# A nanobody against a helix and loop of a Methylobacterium protein

The site poses a problem of mixed chemistry. An acidic side chain sits among the hydrophobic residues of a helix, and the neighbouring loop combines aromatic rings, charged groups and exposed backbone. A binder has to cover the greasy parts without leaving buried polar groups unpaired. The target is an effector-associated domain-containing protein from Methylobacterium frigidaeris, possibly just one domain of it, and the binder is a nanobody.

Target sequence: MGPSEPGTPHGRPSPDPVVILADLFPGGPSVTGIWERAGGDPSRLDASGDGNAQWRAALGKFRRGGGGANITAESLFAVVRDEYPKYSDLPALERALASLSPR

Starting nanobody: QVQLQESGGGLVQAGGSLRLSCAASGTTSDIVQMGWYRQAPGKERELVAGILFIGYTSYADSVKSRFTISRDNAKNTVYLQMNSLKPEDTAVYYCAALLRRSGDDIYWGQGTQVTVSS

The predicted pose of the binder on its target:
Amino acid sequence: MGPSEPGTPHGRPSPDPVVILADLFPGGPSVTGIWERAGGDPSRLDASGDGNAQWRAALGKFRRGGGGANITAESLFAVVRDEYPKYSDLPALERALASLSPR
Amino acid sequence: QVQLQESGGGLVQAGGSLRLSCAASGTTSDIVQMGWYRQAPGKERELVAGILFIGYTSYADSVKSRFTISRDNAKNTVYLQMNSLKPEDTAVYYCAALLRRSGDDIYWGQGTQVTVSS
């Protein structure tokens, strides 16, 4: 049930997207350029803390609609998929990001 | 740059078990995912099992409940425990690693043959 022992492939819990994003992009959303590439506004990001803290803050703003006019769950996922097309948990990440989006 | 060394393949009767190992060396701190793929004659290479650096595992439907991927405490050796083997599991099994900022590149081991006789 913890991160090292995930459930069955069928119906397993969505991973915390912060954990995945911080592992793939440990410098955070602004240092790596991923936020801007996804259509977000890097000037709205909190640069405090380590990459995990920065990702958590960024996704919090995203959930509230505050990450920039053009960032969506789909656009952020597409940038991640383009960077890591062979990452095995992309479907789970896609679902997790979609659940944060108000639309 | 990562080098992957597989071991543990061989010939086994149906219903038997094998354990594959894959040791990674080189710039292993950049690995975000390791896993096992297999390729049977005339078929495309397919993902069998994967383990993310953060610990999540995934399995192809055809092997779930029979195969278990795990790794050592140093996180640079992965294992595939294969139980209840069937002739259709016969394939060359490849260890694979995905690194940060590698794009669509995947690093492959040399492969190890698994043959399951009926």

Every structure and binding effect here comes from a prediction model's assessment of the interface, not from measurement. Residues are numbered sequentially along each chain, without an antibody numbering scheme.

In the starting model, the nanobody's CDR2 lies against the target helix bearing Val19, Ile20 and Asp23, while CDR1 and CDR3 reach the target loop around Tyr87. This design is the current lead at the outset, and each new design is built on the current lead and compared with it.

## CDR2 and CDR3 on the target surface

I54V+L98H is predicted to impair binding severely. In the current lead, binder Ile54 rests on target Val19, Ile20 and Asp23, and binder Leu98 on target Lys86 and Tyr87. Valine shortens one hydrophobic side chain and histidine makes the other polar. The model cannot place the variant reliably, so the responsible mutation is unknown.

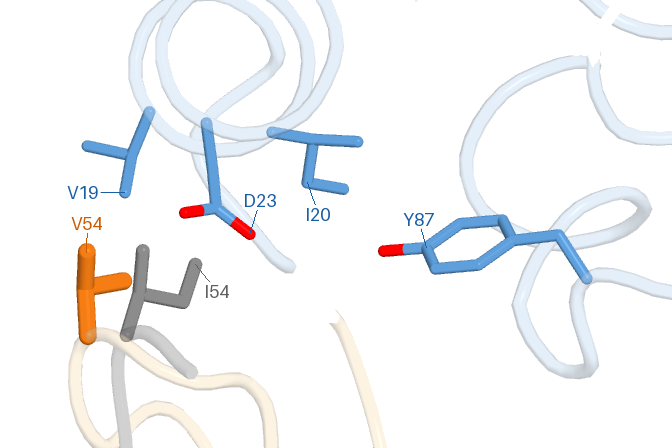
I54V near target Val19, Ile20, Asp23 and Tyr87, with the old side chain gray, the new one orange and target residues blue. Only one of the repeated predictions is pictured each time, with dashes for its possible hydrogen bonds; the discussion ignores those that don't recur across predictions.

G55R+Y56K+R101I also scores far below the current lead. Binder Gly55 has no stable contact, Tyr56 leans on target Pro15, and the Arg101 backbone hydrogen-bonds to target Tyr84. No dependable complex emerges, but trading a ring and a glycine for adjacent positive charges may unsettle CDR2.

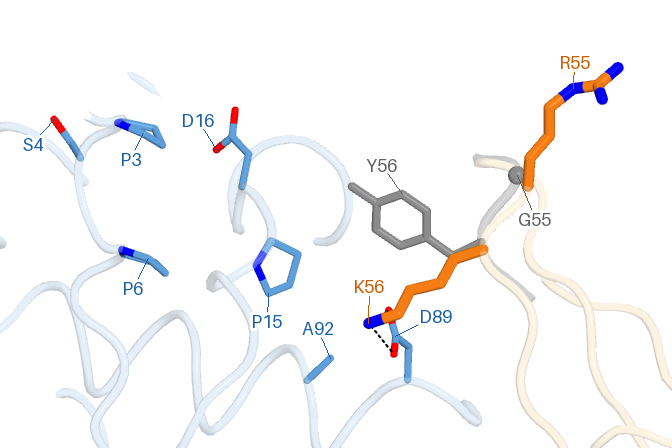
Y56K and G55R with target residues including Pro15, Asp16 and Asp89.

## Around the target's Tyr84

R101S leaves predicted affinity essentially unchanged and is not kept. Binder Ser101 makes the same backbone hydrogen bond to target Tyr84 that arginine does. The contact belongs to the main chain, which suggests that the long, charged side chain adds little.

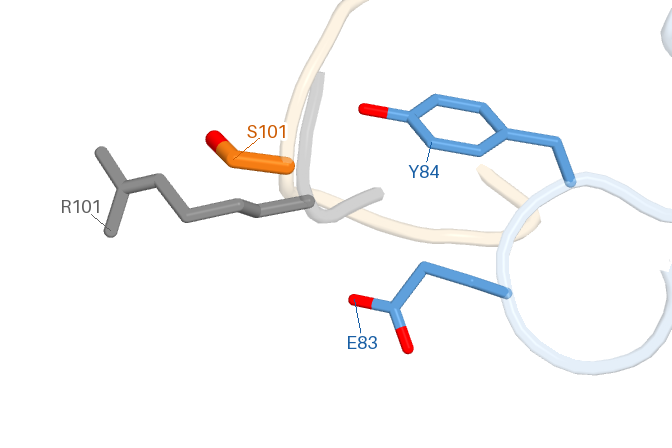
R101S beside target Glu83 and Tyr84.

Y59H comes out level in the prediction, so the current lead stands. Neither tyrosine nor histidine at binder position 59 holds a steady contact with the target. Binder Leu98 newly meets target Tyr84, without a noticeable benefit.

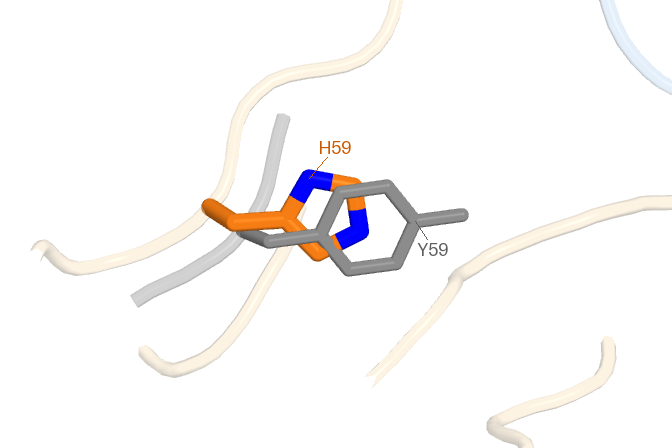
Y59H, with no target residue close enough to draw.

With Q33N+L99V, predicted affinity decreases sharply. Binder Gln33 lies against target Tyr87 and Ser88 and hydrogen-bonds to Ser88 and the loop backbone, whereas Leu99 only grazes target Tyr84. Asparagine keeps the amide but is one carbon shorter and may not reach those partners. The variant's placement is too uncertain to confirm this.

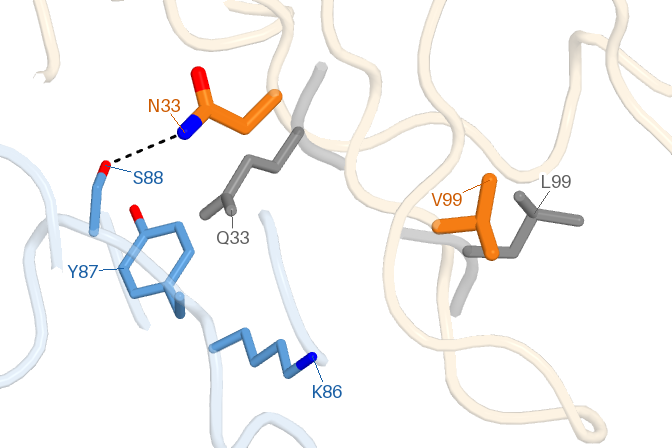
Q33N and L99V with target Lys86, Tyr87 and Ser88.

## The helix around Asp23

I54G+I106L is predicted to improve binding and becomes the current lead. Binder position 54 gives up its side-chain packing on the helix, and the glycine backbone instead hydrogen-bonds to target Asp23. Binder Leu106 reaches target Lys86, where isoleucine had no lasting contact.

The nanobody also shifts. Its Leu52 gains target Ile20 and Asp23, and framework Leu47 gains Ser88, while its Val32 leaves Tyr87 and its Gln33 loses the bond to the Lys86 backbone and its packing against Ser88. Removing a side chain may let CDR2 settle closer to the helix, although the two mutations cannot be credited separately.

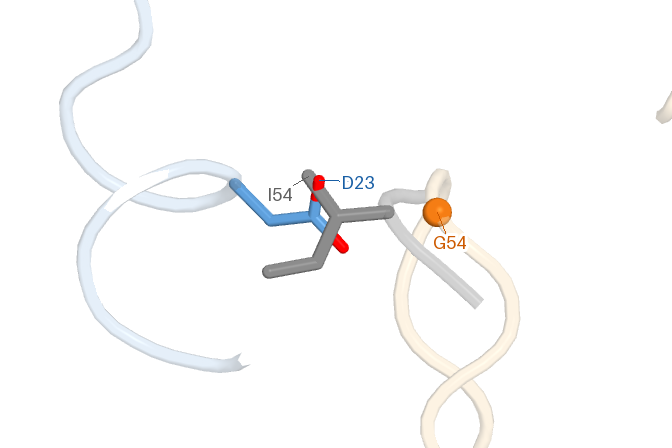
I54G beside target Asp23, with the old binder laid onto the new pose.

L52I+Y59A+L106M comes out behind in the prediction. At binder position 52, isoleucine keeps target Ile20 and Tyr87 but exchanges Asp23 for Asp89. Met106 still meets target Lys86, and Ala59 drops a faint contact with target Arg12. The pose moves, restoring some contacts of binder Gln33 but breaking the bond from Gly54 to target Asp23 and parting Leu47 from target Ser88. Undoing these features of the current lead may explain the decline.

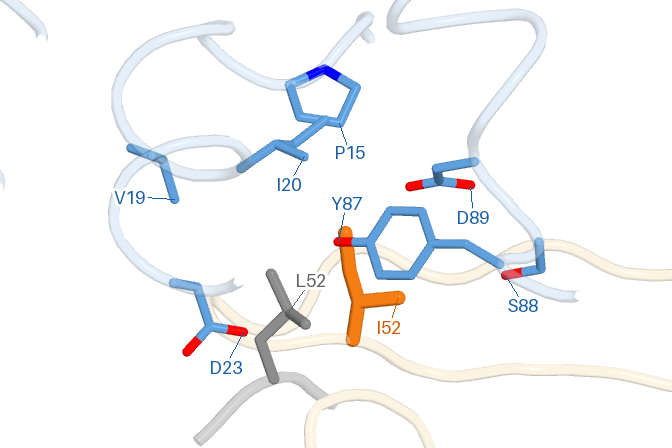
L52I among target Ile20, Asp23, Tyr87 and Asp89.

V32Y+L52Y+R100I scores far below the current lead and yields no trustworthy complex. Binder Val32 only skims the target, but Leu52 fits among target Ile20, Asp23 and Tyr87, and Arg100 hydrogen-bonds to the Asp23 backbone and lies along Pro26. The new rings may crowd the interface, and isoleucine has no side-chain donor to replace arginine's.

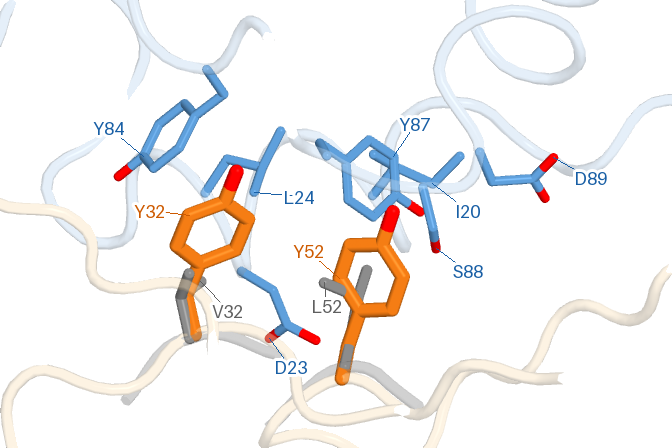
L52Y and V32Y laid onto the earlier pose, near target Ile20, Asp23, Leu24 and Tyr87.

Predicted affinity decreases with L52M+D104G. Binder Met52 keeps leucine's partners and adds target Leu24. Binder Asp104 had rested on target Pro85, whereas glycine merely brushes the loop, and neighbouring Gly103 loses its backbone hydrogen bond to target Lys86. A looser CDR3 could be the cost, and the extra methionine contact does not rescue the pair.

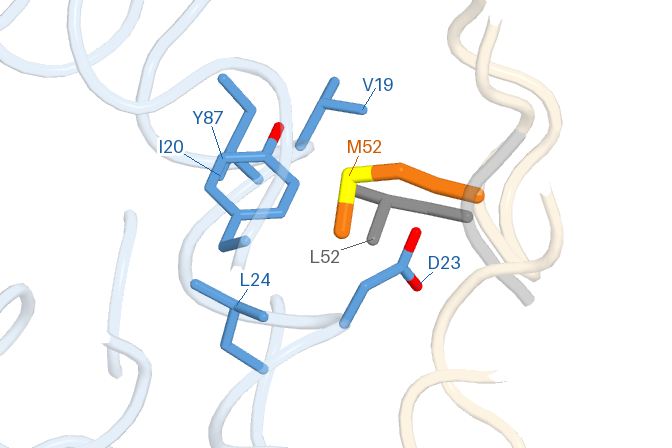
L52M among target Val19, Ile20, Asp23, Leu24 and Tyr87.

## The loop from Tyr84 to Asp89

G50V+S58T is predicted to impair binding greatly. Binder Val50 presses on target Ser88, which glycine hardly reached, and Thr58 loses serine's contact with target Asp89. The nanobody shifts, pulling its Leu47 off Ser88 and its Leu52 off target Ile20 and Asp23, despite new contacts elsewhere. Added bulk beside Ser88 may push it out of position.

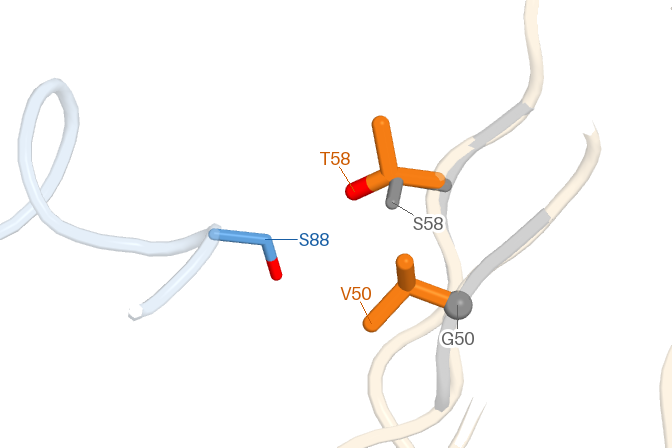
S58T and G50V beside target Ser88, with the old binder laid onto the new pose.

L98W+R101K falls far behind in the prediction, and its binding mode is unresolved. In the current lead, binder Leu98 nestles against target Tyr84, Lys86 and Tyr87, while Arg101 only grazes Tyr84. Since serine was tolerated at 101 earlier, an oversized tryptophan is the likelier cause.

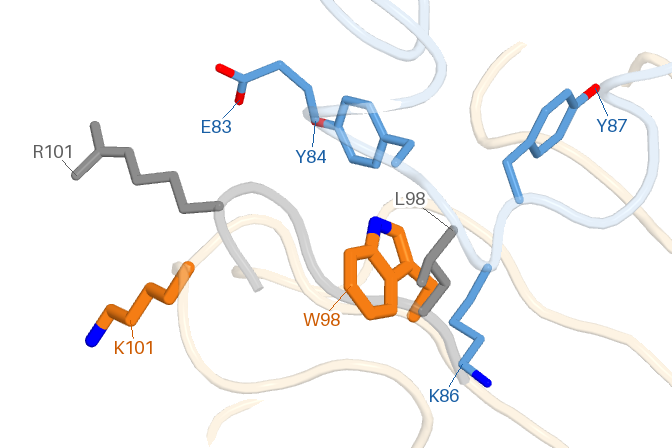
L98W and R101K laid onto the earlier pose, with target Glu83, Tyr84, Lys86 and Tyr87.

For Y56S+Y59E+R100K, predicted affinity drops steeply. Binder Tyr56 covers target Pro15, Val19, Ile20 and Asp89 and hydrogen-bonds to that aspartate, while serine scarcely reaches the helix. Binder Lys100 keeps the charge but loses arginine's hold on the target's Asp23 backbone and Pro26, and Glu59 makes no stable contact. Binder Ser58 and Gly103 also let go of the target loop. The losses at 56 and 100 probably both contribute.

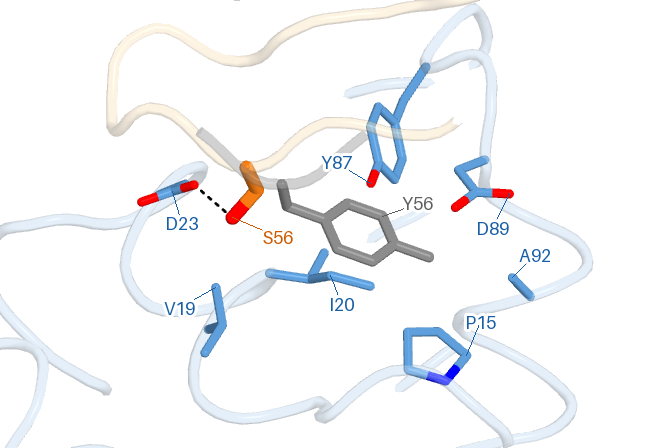
Y56S with target Pro15, Val19, Ile20 and Asp89.

S58N scores above the current lead and replaces it. Binder Asn58 keeps serine's contact with target Asp89 and adds a hydrogen bond to target Ser88. As the only mutation, it earns the credit, most likely because its amide reaches a partner that the shorter serine cannot.

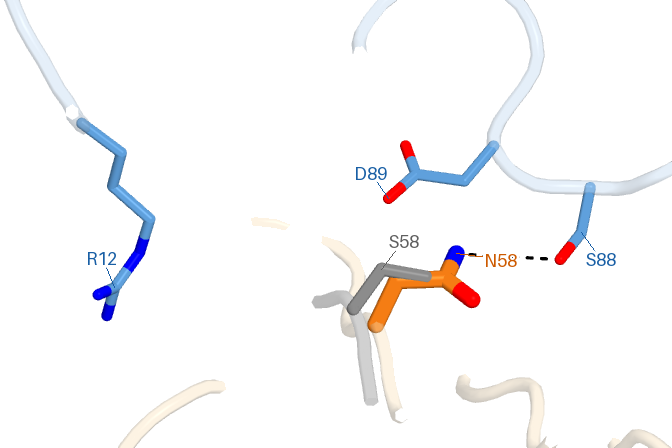
S58N with target Arg12, Ser88 and Asp89.

## Where helix and loop meet

Q33M+G54H+L98E is predicted to impair binding heavily, and the model settles on no reliable arrangement. Methionine cannot reproduce the hydrogen bonds from binder Gln33 to target Ser88. Histidine adds bulk where binder Gly54 approaches target Asp23, and glutamate puts a charge where binder Leu98 meets the target's tyrosines. Any of these could be damaging.

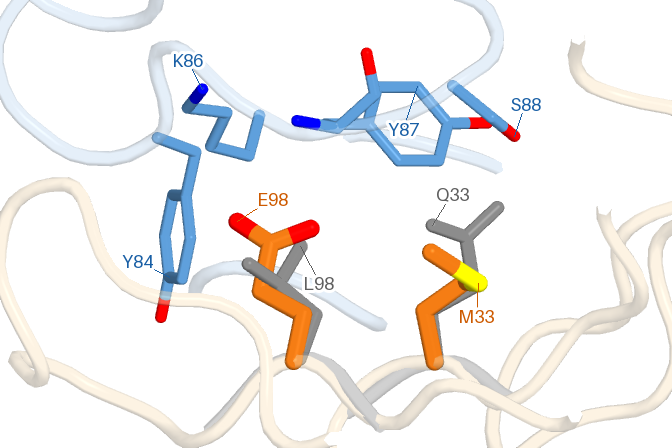
L98E and Q33M laid onto the earlier pose, with target Tyr84, Lys86, Tyr87 and Ser88.

L52W+G103V+D104R comes out far behind in the prediction. Tryptophan may not fit where binder Leu52 sits between the helix and target Tyr87. The other mutations alter binder Gly103, backbone-bonded to target Lys86, and reverse the charge of Asp104 beside target Pro85. Without a credible complex, these effects cannot be separated.

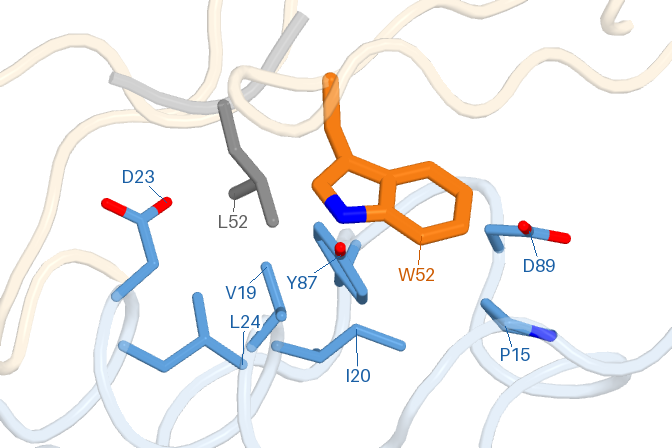
L52W among target Ile20, Asp23, Leu24 and Tyr87.

Predicted affinity increases with Q33E+F53V+G103P, which becomes the current lead. Binder Glu33 retains glutamine's contact with target Tyr87 and its hydrogen bonds to Ser88. Val53 sits against target Asp23, which phenylalanine only grazed. Pro103 trades the backbone bond to target Lys86 for packing against Tyr84, and binder Asp104 leaves target Pro85. Closer packing or a stiffer CDR3 may account for the gain, but no mutation is isolated.

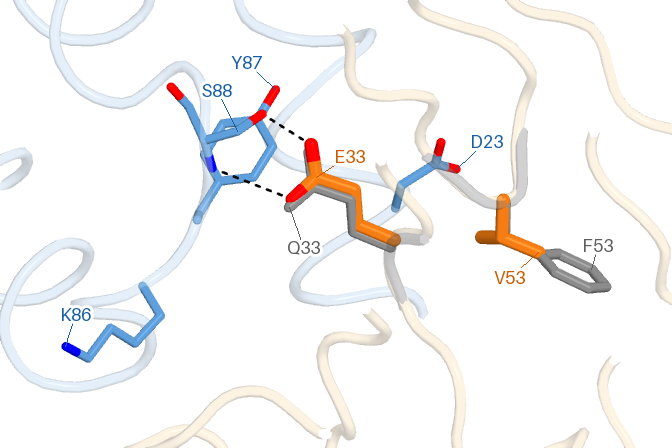
Q33E and F53V with target Asp23, Lys86, Tyr87 and Ser88.

G50E+V53Y+G55K scores far below the current lead, with no convincing placement. Binder Gly50 and Gly55 lightly touch target Ser88 and Asp23, respectively, and Val53 rests on Asp23. Every replacement is larger, so crowding is plausible, and Glu50 may also approach the target's acidic Asp89.

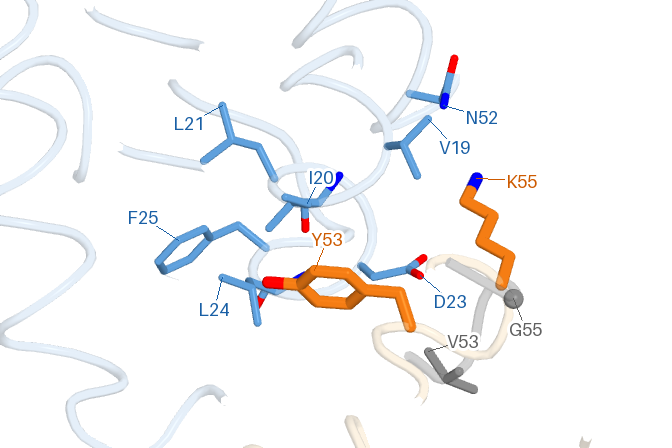
V53Y and G55K laid onto the earlier pose, near target Val19, Ile20, Asp23 and Leu24.

## What the target wants from a binder

The best design carries Q33E+F53V+I54G+S58N+G103P+I106L. It scores far above the starting nanobody, and its interface is modelled with confidence.

Final nanobody: QVQLQESGGGLVQAGGSLRLSCAASGTTSDIVEMGWYRQAPGKERELVAGILVGGYTNYADSVKSRFTISRDNAKNTVYLQMNSLKPEDTAVYYCAALLRRSPDDLYWGQGTQVTVSS

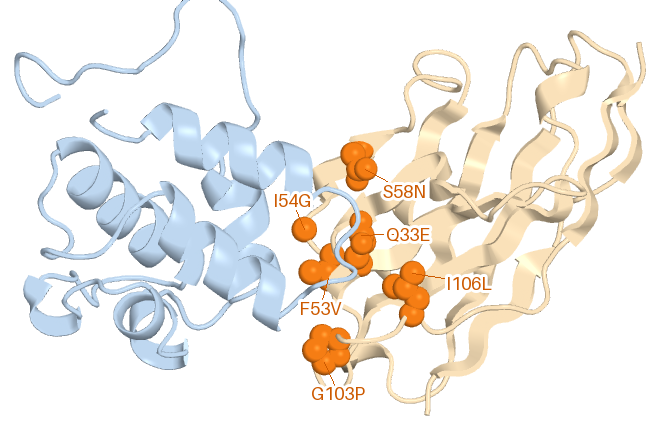
The final complex, with the target pale blue, the binder pale orange and side chains that differ from the start as orange spheres.

On the target helix, the predictions favor a compact CDR2: leucine at binder position 52 bridging target Ile20 and Tyr87, with Val53 and the Gly54 backbone against target Asp23. Binder Tyr56 covers the hydrophobic patch and bonds to target Asp89. Binder Arg100 supplies hydrogen bonds to target Tyr84 and the backbone of Asp23 and Leu24.

At the target loop, they favor polar side chains that reach Ser88, namely glutamate or glutamine at binder position 33 and asparagine at 58. Nonpolar binder residues surround these, with Leu98 against target Tyr84, Lys86 and Tyr87, Pro103 on Tyr84, Leu106 on Lys86 and Leu47 on Ser88. Binder positions 59 and 101 each tolerated a single substitution in the starting design.

The predictions disfavor designs that enlarge binder Gly50 or Gly55, put aromatic rings at 52, replace Leu98, Tyr56 or Arg100, or shorten or remove the polar side chain at 33. These warnings come from combined mutations, so each is tentative, and the best-isolated gain is Asn58.